Single replacements in a nanobody against an Acinetobacter Knr4/Smi1-like protein

The target is a Knr4/Smi1-like domain-containing protein from Acinetobacter, possibly a single domain of it.

Target sequence: MQNSKHLFDFLKLSCTEIILGVNEKVLNDFLHQHRLALQPDHHEFILEYGNSDELLLGYFLNCTYAKFENVYSRFNEALAGDLPDGTVYFGADWSSETLCIESLTGSIFIYNDMEKDLLEYESINAFLFYCFLNALWARKKFEEVHQNIKIEDVEKFFLENEHYYLQGLDRSHYKYYLNGNMIVELNCIGGIATLSRGGILDSLIKK

Starting nanobody, numbered sequentially rather than by an antibody scheme: DVQLVESGGGLVQPGGSLRLSCAASESFFNEGPMAWYRQGPGEQRELVAVINFRGESKYADSVKGRFTISRDNAKNMVYLLMSNLRPEDTAVYYCNRIDKDPWGQGTQVTVSS

Predicted starting complex, target first:
């Protein structure tokens, strides 16, 4: 978790110009009006990030406060009244599938036909990590990006790279690793990795 | 002016294959997921496949296992490989970013029984 937090905070700082929050009174008045109780991490997410730039939250992950507000203000969008018990609308993923957040755990699931279907993000931090990574990729802040690297034996990869594993940042069937100035994104089902190295990440290995 | 251009449609027999291409401007291509949609006669436009700039893809249930979306970031191109085509795949196919206006002219795919 400490390596995960260090990288998370570093990427967050690298995205500060596209981060924008929501006024606390505005959010709390809206929640009171609609009798919504948010998981604490979800509440803080909206406050800090809810009006962030489209590159971070908008059409890429579609999880802005404007989208959240629209769902709860309009009873026929995103099935807000029909979400599984113990969940709240979180947003829509990059493929326009509905995301809901589980109030007890803060885990984010894809919602299909009134049921939670697949765990999509382990936590709000895992979601934000993916957002930061995407924004920095889109702005070409890494020196090298290598995609479609085949991993012959995923289980062996897990064992050999346990030290580099970033706990708490899992999404879908992807795991993340940090080795020096290199982030590894492993597709655990496909056995395919994406490597992002250098650029802003060089600061992680400064003397 | 022109943000995207679809091509590669045509007439094909059931069971056949086609490959559609979409050329997009660099900024349009790089700032969001790209998708293929289709619209049959008298129907609403529906999402067929989506790919993000990292190469991750998802598909509508009606085309899973038959269609493959791919992208070439160096050329700002998105492709849709359609295999085992059925008459119900007949439509005008459009590429775009998710939920964005405006739309291109599309490319007609006709699967004739």
């Amino acid at each position: 978790m400490q390596n995960s937090k260090h990288l998370f905070d570093f990427l967050k700082l690298s995205c500060t110009e596209i981060i924008l929050g929501v006024n606390e009174k505005v959010l709390n008045d809206f929640l009171h009006q609609h009798r919504l109780a948010l998981q604490p991490d979800h509440h803080e997410f909206i406050l800090e990030y809810g009006n962030s730039d489209e590159l971070l939250l908008g059409y890429f992950l579609n999880c802005t406060y404007a989208k959240f507000e629209n769902v709860y203000s309009r009873f026929n969008e995103a099935l807000a009244g029909d979400l599984p018990d113990g969940t709240v609308y979180f947003g829509a993923d990059w493929s326009s599938e509905t995301l809901c957040i589980e109030s007890l755990t803060g885990s984010i699931f894809i919602y299909n036909d009134m049921e939670k279907d697949l765990l999509e993000y382990e936590s709000i931090n895992a979601f934000l990590f993916y957002c930061f990574l995407n924004a920095l990729w889109a702005r070409k802040k890494f020196e090298e990006v290598h995609q479609n690297i085949k991993i012959e034996d995923v289980e062996k990869f897990f064992l050999e790279n346990e030290h580099y594993y970033l706990q708490g940042l899992d999404r879908s069937h992807y795991k993340y690793y940090l080795n020096g100035n290199m982030i590894v994104e492993l597709n655990c089902i496909g056995g395919i990795a994406t490597l992002s190295r250098g650029g802003i990440l060089d600061s992680l290995i400064k003397k | 002016d022109v943000q995207l251009v679809e091509s590669g449609g045509g007439l094909v027999q059931p069971g056949g294959s086609l490959r559609l291409s979409c050329a997009a401007s660099e900024s349009f291509f790089n700032e969001g997921p790209m998708a293929w949609y289709r619209q049959g006669p008298g129907e609403q436009r529906e999402l067929v496949a989506v790919i993000n700039f990292r190469g991750e893809s998802k598909y509508a249930d009606s085309v899973k296992g038959r269609f493959t979306i791919s992208r070439d970031n160096a050329k700002n191109m998105v492709y849709l490989l359609m295999s085992n085509l059925r008459p119900e795949d007949t439509a005008v196919y459009y590429c775009n970013r998710i939920d964005k206006d405006p739309w291109g002219q599309g490319t007609q795919v006709t699967v004739s029984s």

All structures and outcomes here are model predictions, and none has been tested experimentally.

The predicted effect of P33W on affinity is detrimental. In the starting design, Pro33 of the binder's CDR1 loop rests against the target's Phe60 and Trp94. With tryptophan there, the complex cannot be modelled reliably. A compact proline probably fits beside these aromatic rings in a way the much larger indole cannot. The starting design remains the running best.

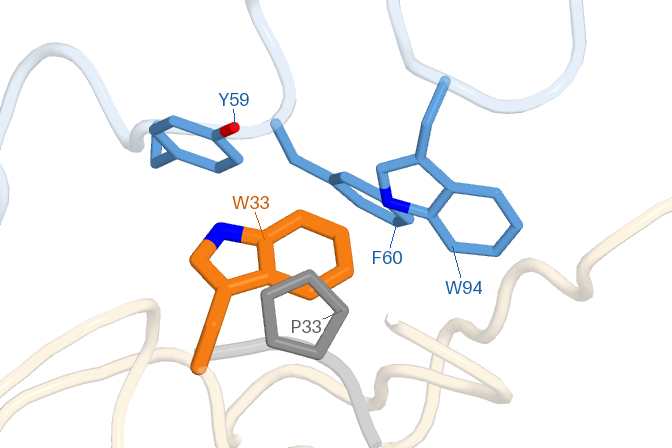
P33W with target Tyr59, Phe60 and Trp94, showing the old side chain in gray, the new one in orange and the target's residues in blue. Each close-up shows one of several predicted models, with close polar atoms joined by dashes; the description keeps to bonds found in a majority of the models.

The F53D variant is predicted to be about neutral for affinity and is not kept. Binder Phe53, in CDR2, lies against the target's Phe60, Trp137 and Ala138. Trading a ring for a small, charged side chain on so hydrophobic a surface would normally be costly. The aspartate variant has no dependable pose, and the old contacts do not explain why it holds level.

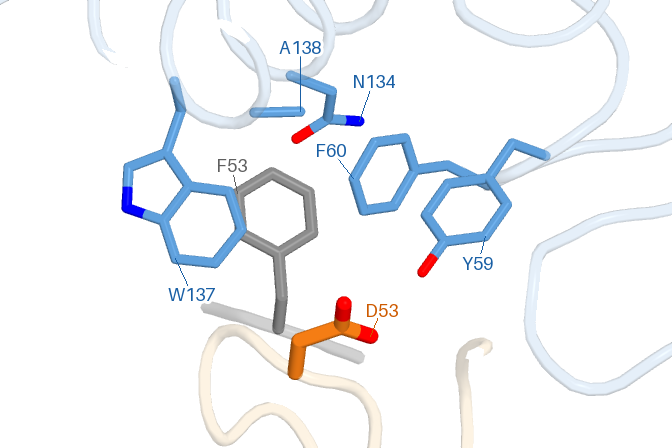
F53D with target Phe60, Trp137 and Ala138.

The computed change in binding for N52P is a decrease, so the running best stands. Binder Asn52, in CDR2, sits against the target's Trp94 and hydrogen-bonds to its Tyr130. The variant's placement is uncertain, but proline has no polar side chain to make that bond and also restricts the backbone. Either could account for the loss.

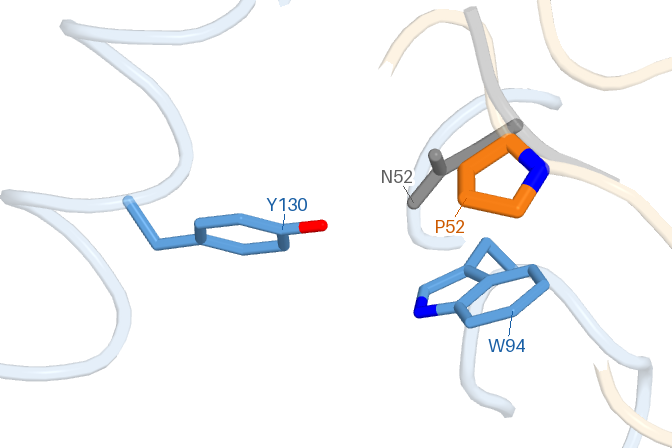
N52P laid onto the earlier design's pose, with target Trp94 and Tyr130.

The P33M replacement lowers the binder's predicted affinity and is dropped. Methionine is hydrophobic and more adaptable than tryptophan, yet it too leaves the binding geometry unresolved. Hydrophobicity alone seems insufficient beside the target's Phe60 and Trp94. Both replacements are larger than proline and both release its hold on the backbone, so size and loop shape cannot be separated as causes.

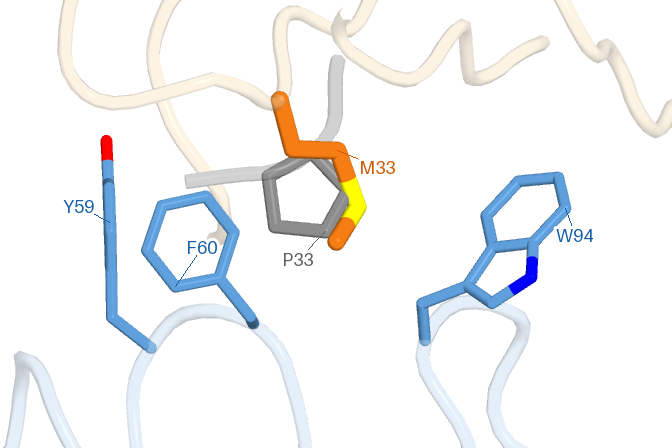
P33M with target Tyr59, Phe60 and Trp94.

The calculations indicate that V50I is roughly neutral toward complex formation. Binder Val50, in CDR2, touches the target's Trp94 and Ser95. Isoleucine keeps the branched, nonpolar character and adds one carbon, which may be why little changes, though no trustworthy pose shows where that carbon goes. Valine stays.

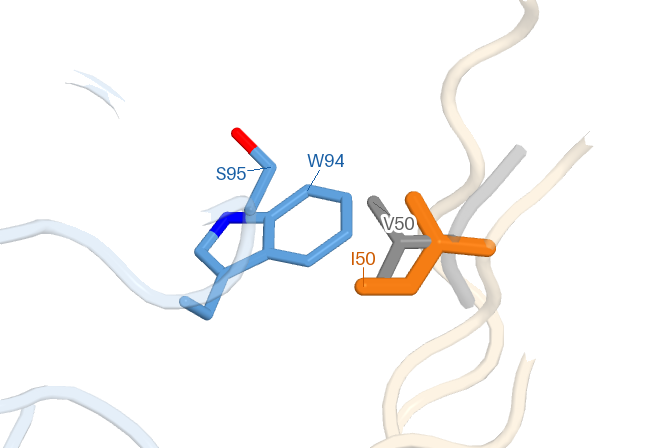
V50I with target Trp94 and Ser95.

For N52F, the expected effect on affinity is unfavorable. A phenyl ring might in principle stack on the target's Trp94, but it cannot reproduce the hydrogen bond from binder Asn52 to target Tyr130, and it needs more room. The model does not settle on a pose. As with proline, losing a small polar side chain is a plausible cause, and the variant is set aside.

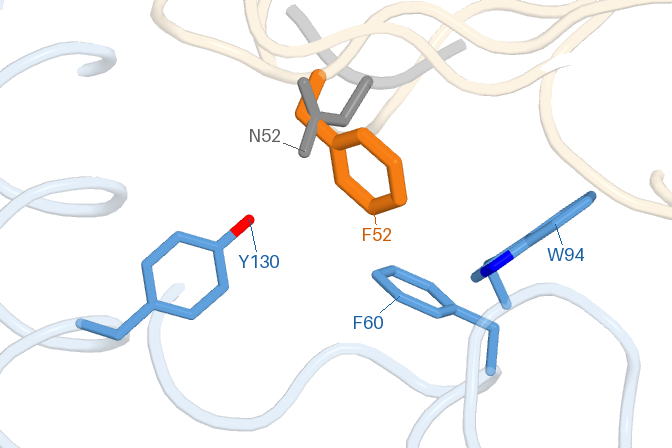
N52F with target Phe60, Trp94 and Tyr130.

K58V is modelled as an affinity-reducing replacement. Binder Lys58, in CDR2, lays its chain along the target's Trp94 and Ser95, hydrogen-bonds to Ser95 and forms a salt bridge with Asp93. Valine is short and uncharged, so it presumably gives up both the reach and the polar interactions, although its own contacts cannot be assigned with confidence. The starting design is still the running best.

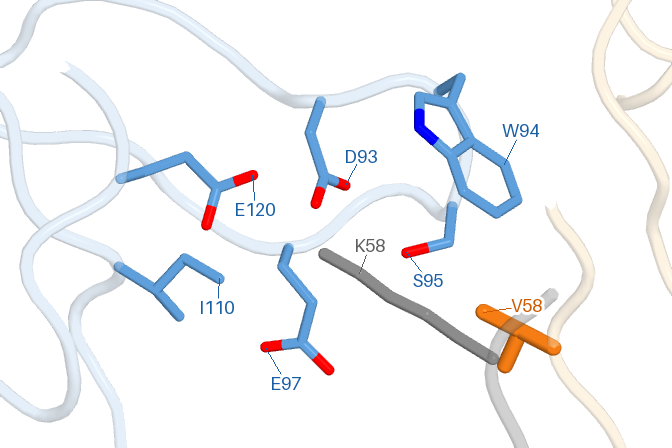
K58V with target Asp93, Trp94, Ser95 and Glu97.

Predicted binding increases with E31A. Binder Glu31, in CDR1, has no consistent contact with the target, while alanine lightly brushes its Glu54, Leu55, Gly58 and Tyr59. Such faint contacts suggest that the benefit comes from removing a negative charge near target Glu54. CDR2 also adjusts: binder Asn52 switches its hydrogen bond from target Tyr130 to Tyr59, and binder Glu56 is no longer close to the like charge of target Glu185. E31A becomes the running best.

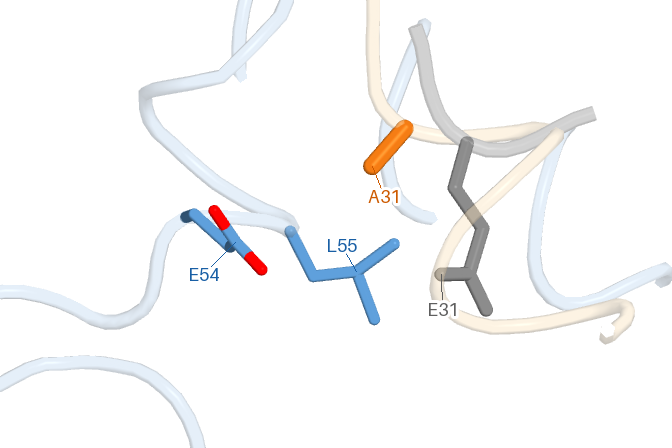
E31A with target Glu54 and Leu55.

Added to this design, E56G sharply decreases the computed affinity and is discarded. Binder Glu56, in CDR2, leans on the target's Trp94 in the running best. In the starting design it also hydrogen-bonded to target Tyr130 and Tyr174 and paired with Arg171. Glycine removes the side chain and loosens the backbone, and no reliable pose emerges. The loss is larger than the remaining Trp94 contact would suggest.

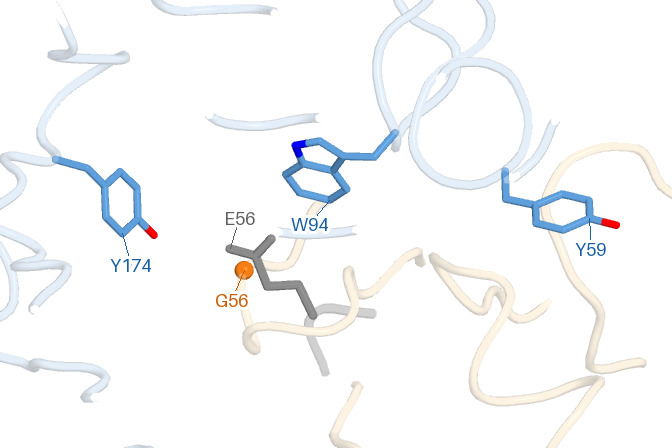
E56G with target Tyr59, Trp94 and Tyr174.

According to the calculations, N52W strongly disfavors complex formation. Binder Asn52 now lies against the target's Tyr59 and Trp94, with a hydrogen bond to Tyr59. The tryptophan variant cannot be placed with any certainty. An indole probably crowds this spot and is a poor substitute for the small amide. E31A alone remains the running best.

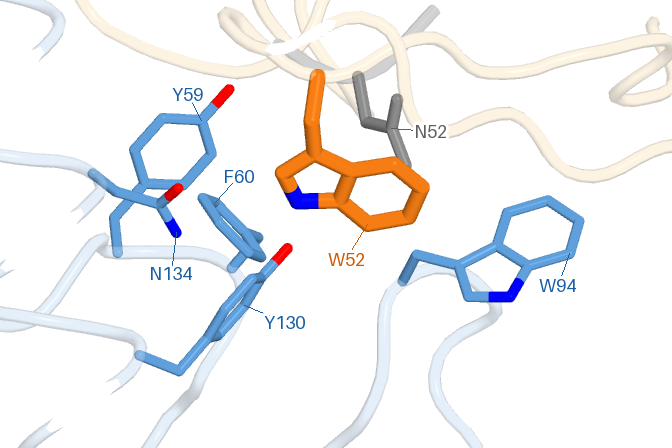
N52W with target Tyr59, Trp94 and Tyr130.

The modelled effect of R54K on affinity is severely detrimental. Binder Arg54, in CDR2, lies along the target's Tyr130 and Trp137, hydrogen-bonds to Tyr130 and Asn134, and forms a salt bridge with Glu185, all while close to the positive charge of target Arg171. The lysine variant has no well-defined pose. Lysine may retain the repulsion from Arg171 without the flat, multiply bonding guanidinium group that offsets it. It is not carried forward.

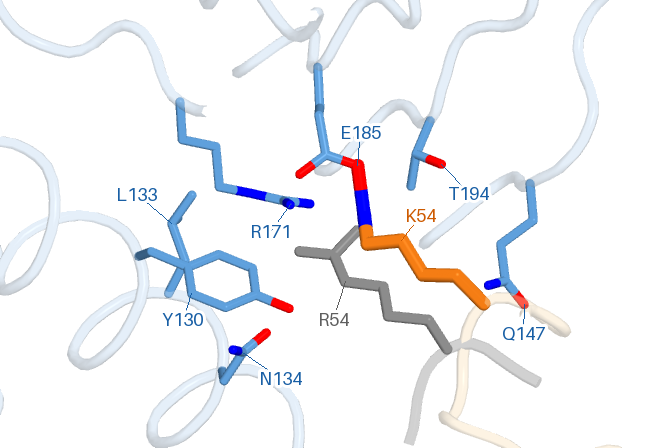
R54K with target Tyr130, Asn134, Arg171 and Glu185.

In the modelled complex, F28Y is close to affinity-neutral. Binder Phe28, in CDR1, makes no persistent contact, whereas tyrosine settles against the target's Leu55 and Tyr59. The added packing brings no clear benefit, a reminder that a new contact need not improve a design. Phenylalanine is retained.

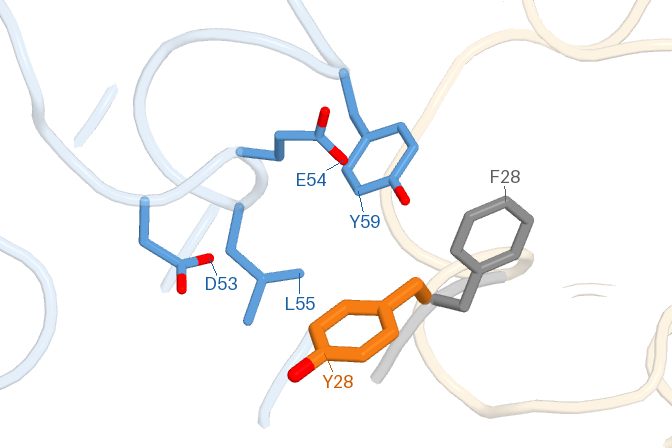
F28Y with target Leu55 and Tyr59.

The predicted change in binding for E56V is a large decrease. Valine offers a nonpolar surface that could in principle replace the packing of binder Glu56 on target Trp94, but the resulting pose is too uncertain to read. Since both valine and glycine fare badly, backbone looseness is unlikely to be the whole explanation. The length or carboxylate of glutamate appears to matter, and it stays.

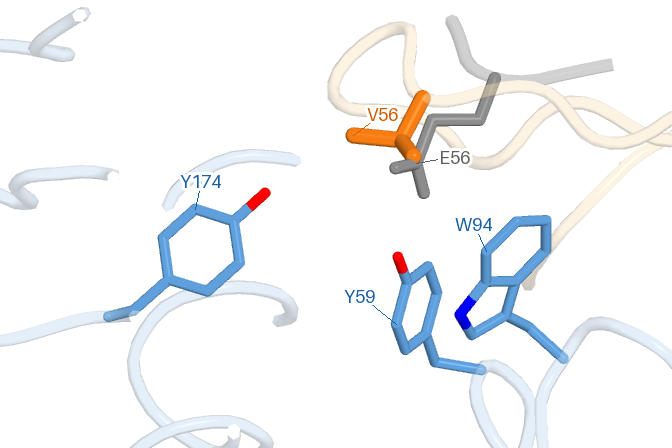
E56V with target Tyr59, Trp94 and Tyr174.

The G32A replacement raises the binder's predicted affinity. Position 32, in CDR1, only grazes the target's Gly58 and Tyr59, both before and after, so the contacts do not explain the gain. One possibility is that alanine, with less backbone freedom than glycine, steadies the loop next to binder Pro33. The running best is now E31A+G32A.

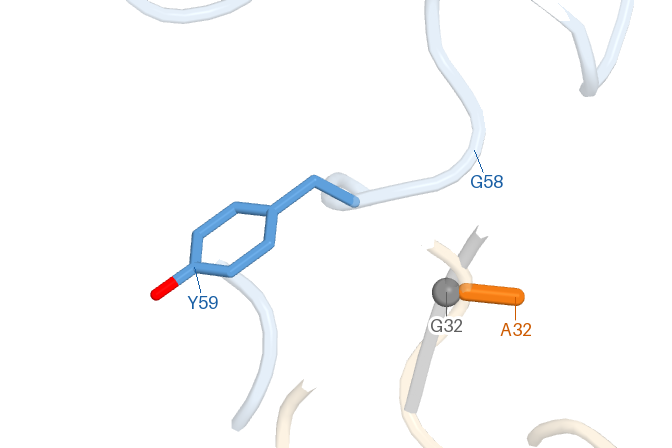
G32A with target Gly58 and Tyr59.

The calculations indicate that R54N favors complex formation. Binder Arg54 had been engaging the target's Tyr130, Asn134 and Trp137, with a salt bridge to Glu185 and a backbone hydrogen bond to Gln147, but it remained near Arg171. Asparagine instead hydrogen-bonds to target Tyr174 and Glu185 and rests on Tyr174. Unlike lysine, it removes the positive charge while offering both a donor and an acceptor, which may explain their opposite outcomes, although lysine was tried before G32A was present.

The whole binder also shifts. Its Glu26 gains a salt bridge with target Lys140, its Asn30 meets Ala138 and its Ala31 meets Trp137, while binder Pro33 leaves target Tyr59 and binder Phe53 leaves Ala138. Part of the gain may therefore come from reseating CDR1. The running best becomes E31A+G32A+R54N.

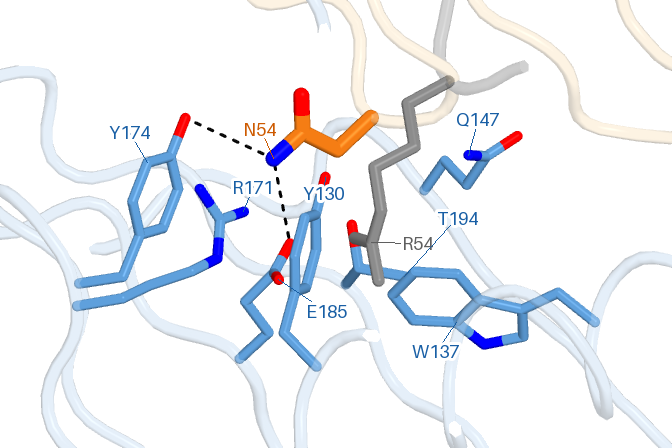
R54N with target Tyr130, Arg171, Tyr174 and Glu185.

Little or no effect on affinity is expected from F53Y. In the shifted pose, binder Phe53 lies against the target's Trp137, Val145 and Gln147, and its backbone hydrogen-bonds to Gln147. Tyrosine preserves all of this, with no new bond from its hydroxyl. A salt bridge between binder Lys100 and target Glu54 appears elsewhere without a net benefit, and the variant is not adopted.

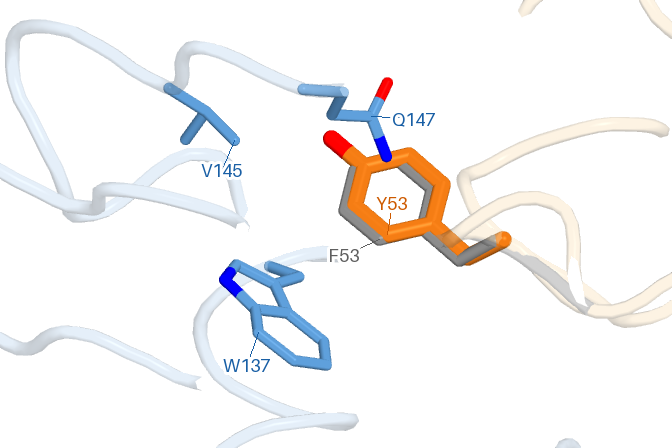
F53Y with target Trp137, Val145 and Gln147.

E56K is predicted to be a strongly affinity-reducing replacement. Binder Glu56 now packs against the target's Trp94 and Tyr174 and hydrogen-bonds to Tyr174. Lysine has comparable reach but the opposite charge, and its side chain cannot accept a hydrogen bond. No credible pose is found. Taken with glycine and valine, this points to a need for the carboxylate rather than length alone. The running best is unchanged.

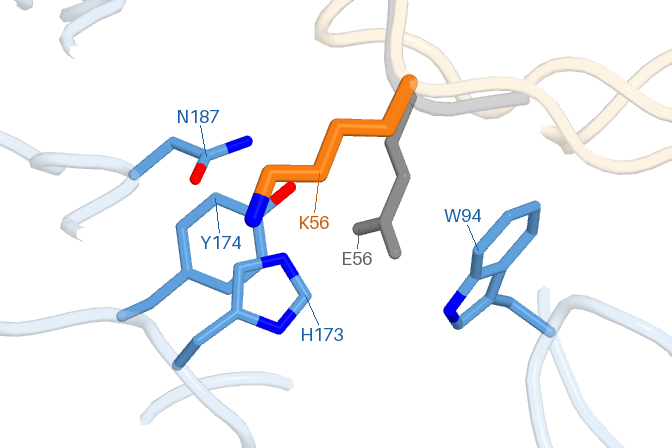
E56K laid onto the earlier design's pose, with target Trp94, His173 and Tyr174.

For N52W, this time on E31A+G32A+R54N, the computed change in binding is a steep decrease. Binder Asn52 has by now regained its hydrogen bond to target Tyr130. Tryptophan keeps the contact with target Trp94 but loses that bond, and the binder moves. Its Leu47 reaches Trp94 and its Lys100 pairs with target Glu54, but binder Ala32, Pro33 and Val50 pull away from target Phe60, Trp94 and Ser95, respectively. The large ring seems to be accommodated at the expense of its neighbors' packing, and it is not kept.

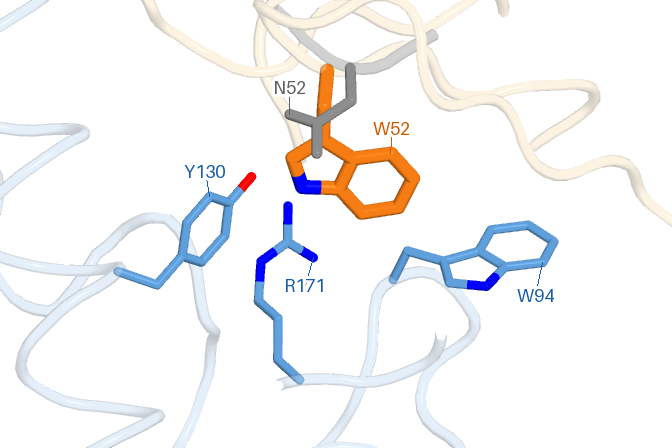
N52W with target Trp94, Tyr130 and Arg171.

The best design overall is E31A+G32A+R54N. It is predicted to bind far better than the starting nanobody, with moderate confidence in the modelled interface.

Final sequence: DVQLVESGGGLVQPGGSLRLSCAASESFFNAAPMAWYRQGPGEQRELVAVINFNGESKYADSVKGRFTISRDNAKNMVYLLMSNLRPEDTAVYYCNRIDKDPWGQGTQVTVSS

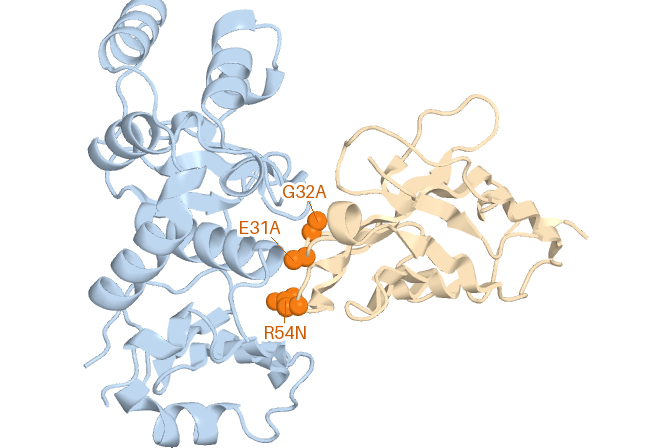
The whole final complex, with the target in pale blue, the binder in pale orange and the side chains that differ from the start as orange spheres.

Against this target, the predictions favor an interface carried mainly by CDR1 and CDR2, with compact side chains against an aromatic surface. In CDR1, that means alanine at binder positions 31 and 32 and proline at 33, together covering the target's Tyr59, Phe60, Trp137 and Trp94. Binder Glu26 adds a salt bridge to target Lys140, and Arg97 in CDR3 hydrogen-bonds to target Tyr59, though neither position was varied.

In CDR2, the predictions favor specific polar groups around the target's Trp94. Binder Asn52 supplies a small amide for target Tyr130, Asn54 a neutral amide for Tyr174 and Glu185, and Glu56 a carboxylate for Tyr174. Binder Lys58 provides a long, positive side chain that reaches target Ser95 and an acidic partner, Glu97 in the final model. Positions 28, 50 and 53 appear more permissive, with no predicted gain from the replacements tried. The models argue against glutamate at 31, larger side chains at 33, proline or aromatic rings at 52, lysine at 54, valine at 58 and giving up the glutamate at 56.